The target was a bacterial MazG nucleotide pyrophosphohydrolase domain protein.

Target sequence: MKENIIEEILAERDRQDHKWGEQNHNPIEWCAILVEEVGEVSKAALETYFKYNGKDSYSEYRKELIQVSAVAMAMVECLDRIK

Starting binder: GPEGESEEERVRRKALAFLEANFNIGIASMIVAFRRGNEFVVRRAARALRVLAENIRFLDPEAAERAVEELFARLREGLEDPEDVERGIRLFRQ

Co-folded model of the target and the binder:
Amino acid sequence: MKENIIEEILAERDRQDHKWGEQNHNPIEWCAILVEEVGEVSKAALETYFKYNGKDSYSEYRKELIQVSAVAMAMVECLDRIK
Amino acid sequence: GPEGESEEERVRRKALAFLEANFNIGIASMIVAFRRGNEFVVRRAARALRVLAENIRFLDPEAAERAVEELFARLREGLEDPEDVERGIRLFRQ
């Protein structure tokens, strides 16, 4: 189970790098990127919990959590490049 | 009921507080990105604020109006260039 999740996160990290290249922002700027993904997680969670718009599964919530994890990984990679 | 708040109402209230805190983080990050000339992050922050404002509006439309007013006030206070303020507002409204 954990290994599959790790591979999904790594695949998303590769996709991000192919789309946007190596991203270098200060930690406060990275928070905007992280907050965007957290907003999508929150949207998916709220829609599913309250059954808004006919949502009845947490599949979008899971997808957005993988993206949050990939962003957090990218943030750590960025920090490690500057030390 | 006798306590005045259902479990659903409690969940909504806590969700709103969470969203408002993240909205404030997004504002701060947008201002930092503007000051550093980081246009990529400026655009990402604007998108984040739109998503958060829509989530807030789903829970409490008046809270969303106040959050947006606070965003615009903080852009005007935090950015020296009026063109940056106008652009930030325009990006948020996309």

All structures, and the effects of all mutations, were predicted by computation rather than measured.

## Mutant 1: L19N, G26A

In the starting binder, the first baseline, Leu19 grazed target Ser42 and Leu46, while Gly26, also in helix 1, made no steady contact. According to the model, the pair likely enhanced binding greatly. Asn19 hydrogen-bonded to target Ser42, and Ala26 brushed target Val35. An amide probably suited the serine hydroxyl better, and alanine may have steadied the helix, although their contributions were not separated. This mutant became the baseline.

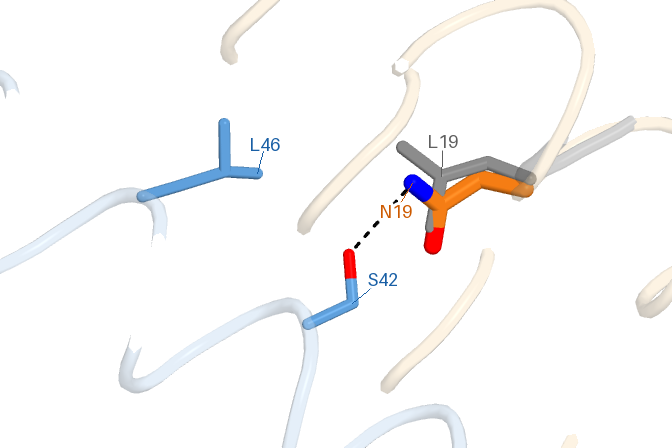
L19N, with the old side chain gray, the new one orange, and target Ser42 and Leu46 blue. Here and below, any dashes link polar atoms that lie close in one sampled model; the text goes by what most predictions agree on, which may be fewer bonds.

## Mutant 2: A28K, N55Y

Binder Ala28 lightly touched target Ile28. Asn55, in helix 2, hydrogen-bonded to the backbone of target Gly39 and lay against Lys43 and Leu46. The mutant was predicted to bind far worse than the baseline. No reliable arrangement of the complex emerged, so contacts offered no explanation, but tyrosine may have been unable to replace the amide's backbone bond.

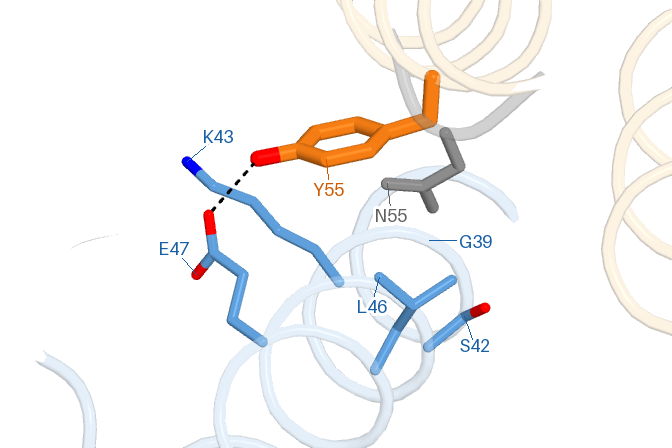
N55Y with target Gly39, Lys43 and Leu46.

## Mutant 3: V51I, V68T, G78E

Binder Val51, in helix 2, rested on target Gly39, Glu40 and Lys43; Val68 and Gly78, in helix 3, had no steady partners. Compared with the baseline, the mutations produced about equivalent predicted binding and were not kept. Ile51 still met target Gly39 and Glu40, suggesting that a slightly larger nonpolar side chain was tolerated.

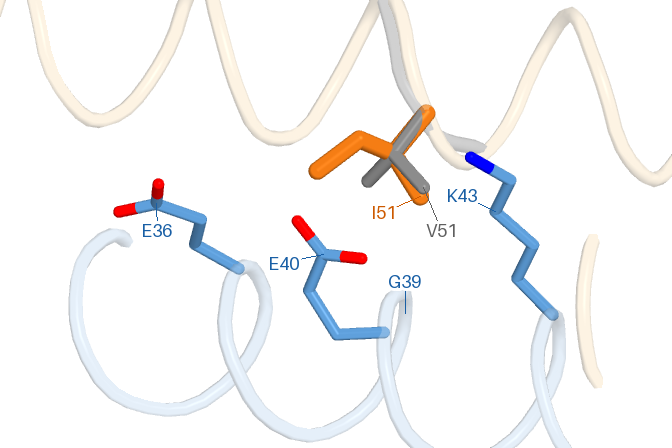
V51I with target Gly39, Glu40 and Lys43.

## Mutant 4: F40V, V41E, N55H

Early in binder helix 2, Phe40 contacted target Trp20 and Gln23, and Val41 contacted target His25 and Glu29. Asn55 bonded to the target's backbone. In this mutant, the modelled interaction was strongly disfavoured. The binder could not be placed with confidence. Possible causes included the lost aromatic ring, a new negative charge near target Glu29, and the missing amide.

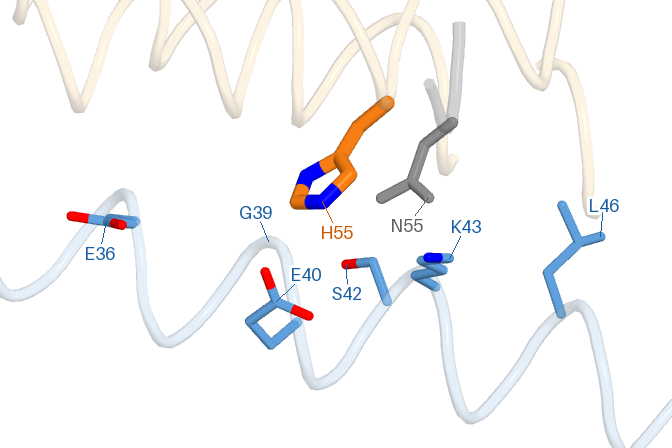
N55H with target Gly39, Lys43 and Leu46.

## Mutant 5: S29I, N55Y

Binder Ser29, in helix 1, sat against target Ile28 and Ala32 and hydrogen-bonded to the Ile28 backbone, much as Asn55 did at target Gly39. Modelled with the target, the mutant seemed a far weaker binder. Its position was uncertain, but bulkier side chains at two points of close approach may have held the helices apart.

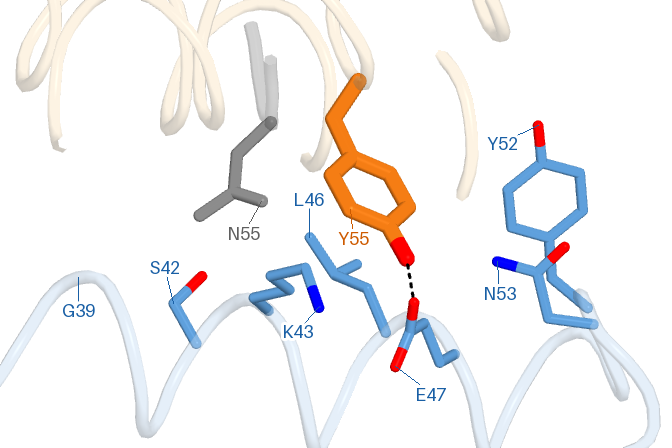
N55Y with target Gly39, Lys43, Leu46 and Tyr52.

## Mutant 6: S29A, F40E, V51D

Binder Ser29 bonded to target Ile28, Phe40 met target Trp20 and Gln23, and Val51 covered target Gly39, Glu40 and Lys43. The model indicated that these mutations likely diminished binding greatly. Ala29 kept the packing without the hydrogen bond, Glu40 of the binder only skimmed its neighbours, and Asp51 lay near the target's Glu40. Charge repulsion probably compounded the lost contacts.

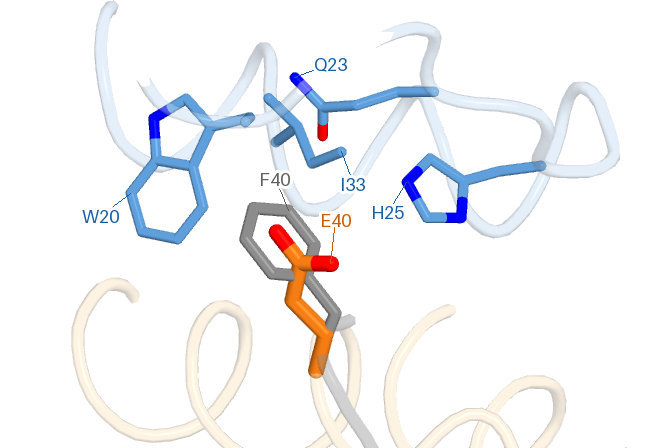
F40E with target Trp20, Gln23 and His25.

## Mutant 7: F18M, A48G, L59E

In binder helix 1, Phe18 covered target Val38 and Ser42. In helix 2, Ala48 met target Val35 and Glu36, and Leu59 met target Leu46. According to the prediction, the mutant bound worse than the baseline. Met18 retained only Ser42, while Gly48 and Glu59 scarcely reached the target. Each change reduced nonpolar contact, which plausibly outweighed new packing between binder Ala15 and target Leu46.

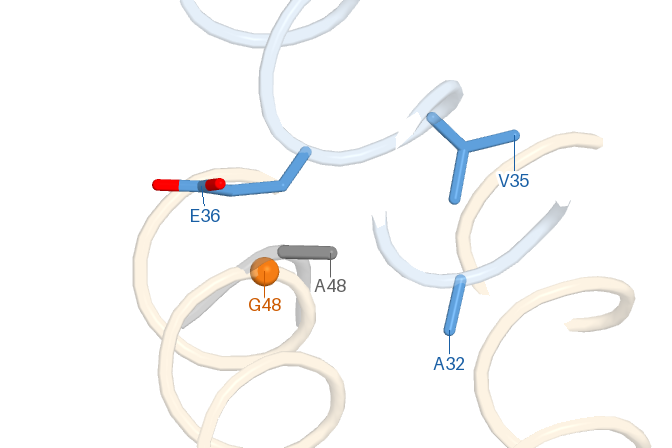
A48G with target Ala32, Val35 and Glu36.

## Mutant 8: S29A, N55S

Binder Ser29 and Asn55 bonded to the target's backbone at Ile28 and Gly39, respectively. Replacing both produced looser predicted binding than the baseline. Ala29 still lay against target Ile28 and Ala32, but Ser55 merely brushed target Lys43 and Leu46, and both hydrogen bonds vanished. Since neither mutation added bulk, simply fitting the space appeared insufficient.

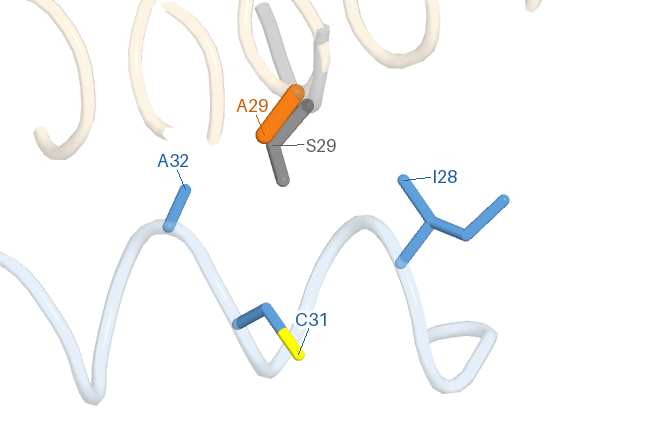
S29A with target Ile28, Cys31 and Ala32.

## Mutant 9: K14E, A28T, R87L

Binder Lys14, in helix 1, and Arg87, in helix 4, made no steady target contact, while Ala28 grazed target Ile28. With these mutations, the computed interaction was favoured. Thr28 still only grazed Ile28, and Glu14 and Leu87 gained no partners, so the contacts did not explain the improvement. The mutant became the baseline, carrying all three changes alongside L19N and G26A.

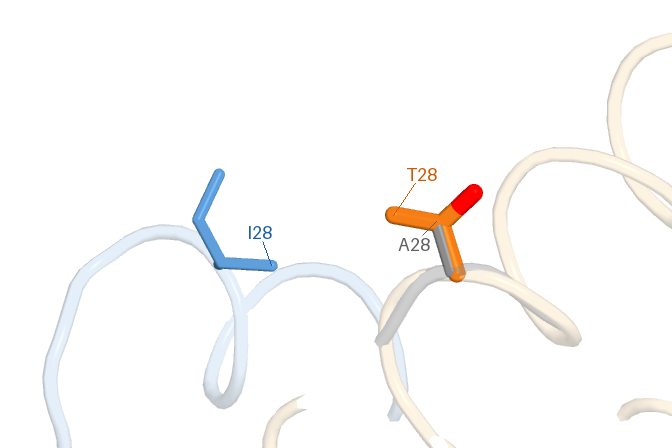
A28T with target Ile28.

## Mutant 10: N19H, E54Q, N55L

Binder Asn19 and Asn55 hydrogen-bonded to target Ser42 and Gly39, and Glu54, in helix 2, formed a salt bridge with target Lys43. In the modelled complex, the mutant appeared a much weaker binder. His19 preserved the bond to Ser42, but Gln54 lost steady contact, and Leu55 only leaned on target Lys43. The missing salt bridge and backbone bond were therefore the likelier causes.

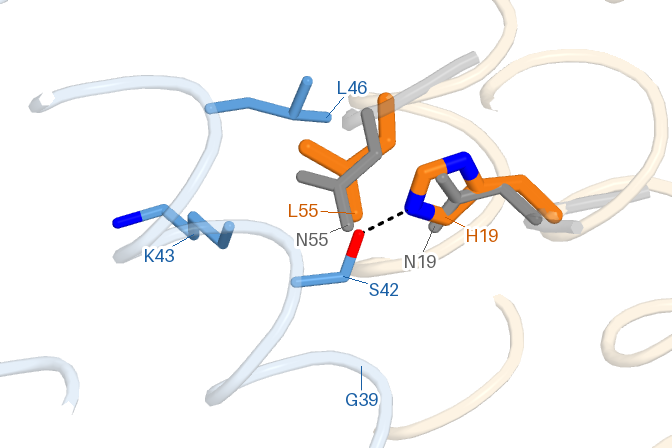
N55L and N19H with target Gly39, Ser42, Lys43 and Leu46.

## Mutant 11: F18D, A26G, F58V

Binder Phe18 lay on target Val38 and Ser42, Ala26 brushed target Val35, and Phe58, in helix 2, met target Phe50 and Tyr52. By the model's account, the changes likely diminished binding. Asp18 made no steady contact, Gly26 still brushed Val35, and Val58 reached only Tyr52. The smaller side chains probably could not cover the surface that the two rings had buried.

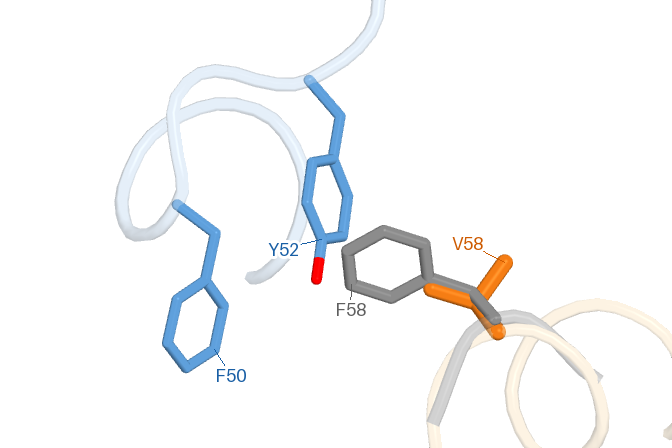
F58V with target Phe50 and Tyr52.

## Mutant 12: N19R, R36Y

Binder Asn19 bonded to target Ser42, while Arg36, late in helix 1, touched target Asn26 and formed a salt bridge with Glu29. The prediction had this mutant binding far worse than the baseline. No dependable complex was obtained. Tyrosine could not supply the positive charge, and arginine may have been too long for position 19.

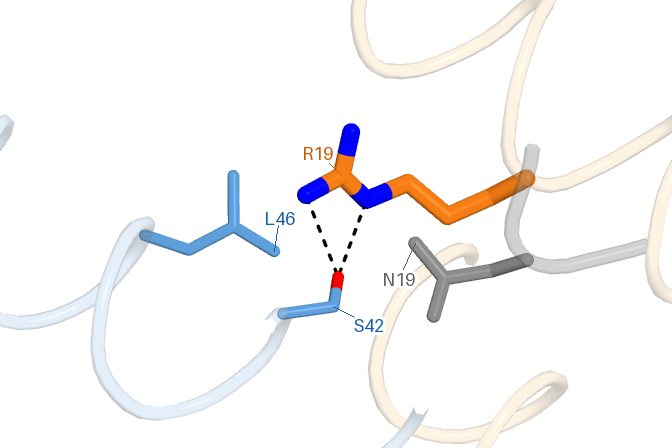
N19R with target Ser42 and Leu46.

## Mutant 13: R12P, A15L, L52K

In binder helix 1, Arg12 rested on target Phe50 and Ala15 skimmed target Leu46; Leu52, in helix 2, lay against target Gly39. Relative to the baseline, the mutations gave far looser predicted binding. The model found no convincing placement. Proline may have disrupted helix 1, or lysine may have brought an unpaired charge into a tight site.

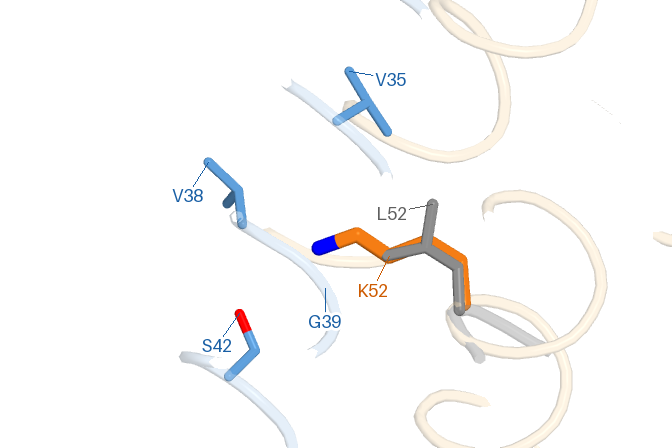
L52K with target Val35, Val38, Gly39 and Ser42.

## Mutant 14: L52Y, N55W

Binder Leu52 and Asn55 both met target Gly39, through packing and a hydrogen bond, respectively. With aromatic residues at both positions, the predicted interaction was heavily disfavoured. Binder Tyr52 bonded to the backbone of target Val35 and Gly39, and Trp55 contacted target Leu46, Glu47 and Tyr52. However, the hydrogen bonds from binder positions 19, 29 and 55 disappeared, suggesting that the large rings gained local contacts by shifting the whole binder.

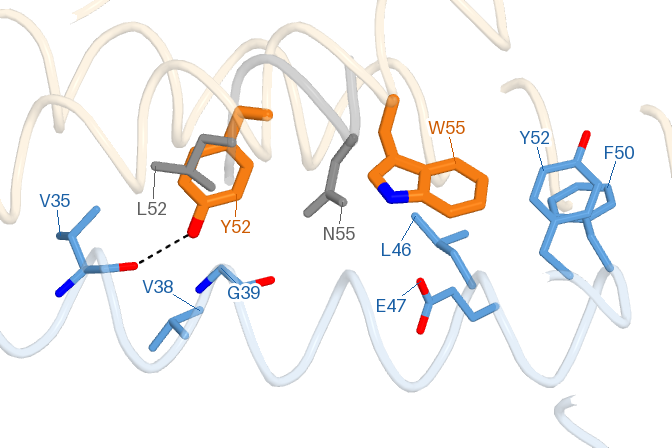
N55W and L52Y with target Val35, Gly39, Leu46, Glu47 and Tyr52.

## Mutant 15: V42I, V51S

In binder helix 2, Val42 had no steady target contact, whereas Val51 covered target Gly39, Glu40 and Lys43. As modelled, the mutant seemed a weaker binder. Ser51 hydrogen-bonded to target Glu40 but gave up the packing, and several contacts elsewhere were lost. The new bond probably did not repay the lost nonpolar contact, although V42I may also have contributed.

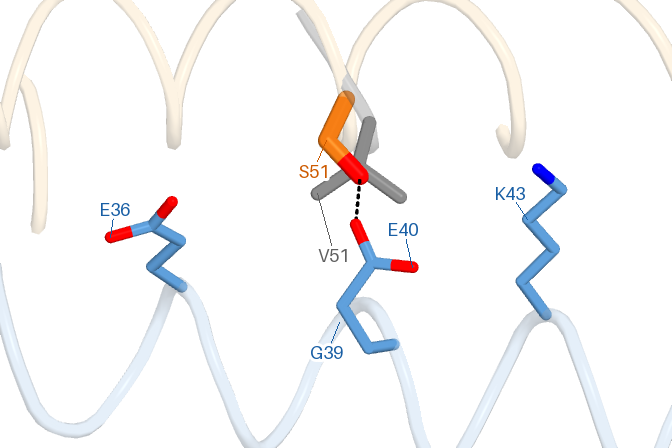
V51S with target Gly39, Glu40 and Lys43.

## Mutant 16: R12V, N38S

Binder Arg12 lay against target Phe50, and Asn38, in the loop between helices 1 and 2, hydrogen-bonded to target His25 and Glu29. The model suggested that the pair likely diminished binding sharply. Val12 and Ser38 hardly reached Phe50 and Glu29, and both hydrogen bonds were gone. Shortening these side chains probably loosened both ends of the interface.

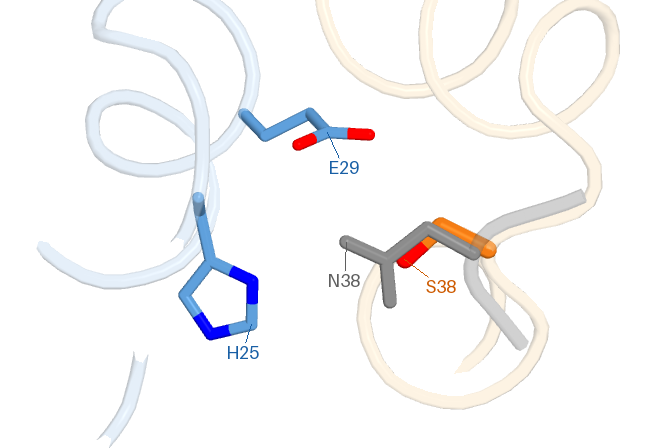
N38S with target His25 and Glu29.

## The resulting design

The best design overall was mutant 9, which carried K14E, L19N, G26A, A28T and R87L and was predicted to bind far better than the starting binder.

Final sequence: GPEGESEEERVRREALAFNEANFNIAITSMIVAFRRGNEFVVRRAARALRVLAENIRFLDPEAAERAVEELFARLREGLEDPEDVELGIRLFRQ

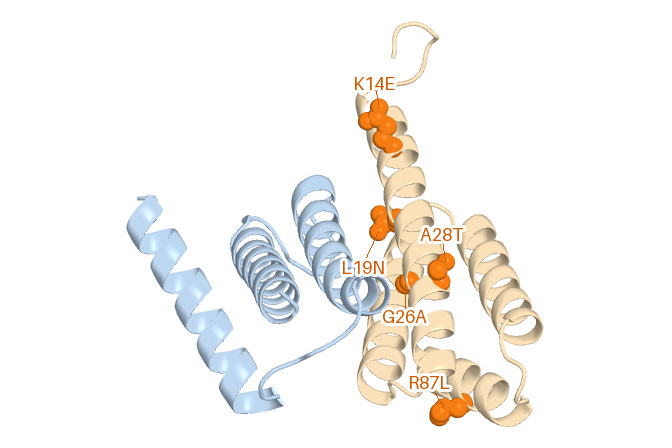
The final complex, with the target pale blue, the binder pale orange, and side chains changed from the start as orange spheres.

The predictions favoured a binder whose first two helices lay close against the target, held by compact polar side chains. Ser29 and Asn55 bonded to the target's backbone, Asn19 to target Ser42, and Asn38 to target His25 and Glu29. Complementary charges accompanied them: Arg36 faced target Glu29, Arg44 faced target Glu36 and Glu37, and Glu54 faced target Lys43.

For packing, the predictions favoured aromatic rings at binder positions 18, 40 and 58, alanine at 48, valine or isoleucine at 51, and leucine at 52 and 59, with Arg12 reaching target Phe50. Because mutations always came in groups, these individual preferences remained inferences. The changes to avoid, on this evidence, were replacing Asn55, adding bulk beside the target's backbone, placing acids near its glutamates, and trimming side chains that supplied packing or hydrogen bonds.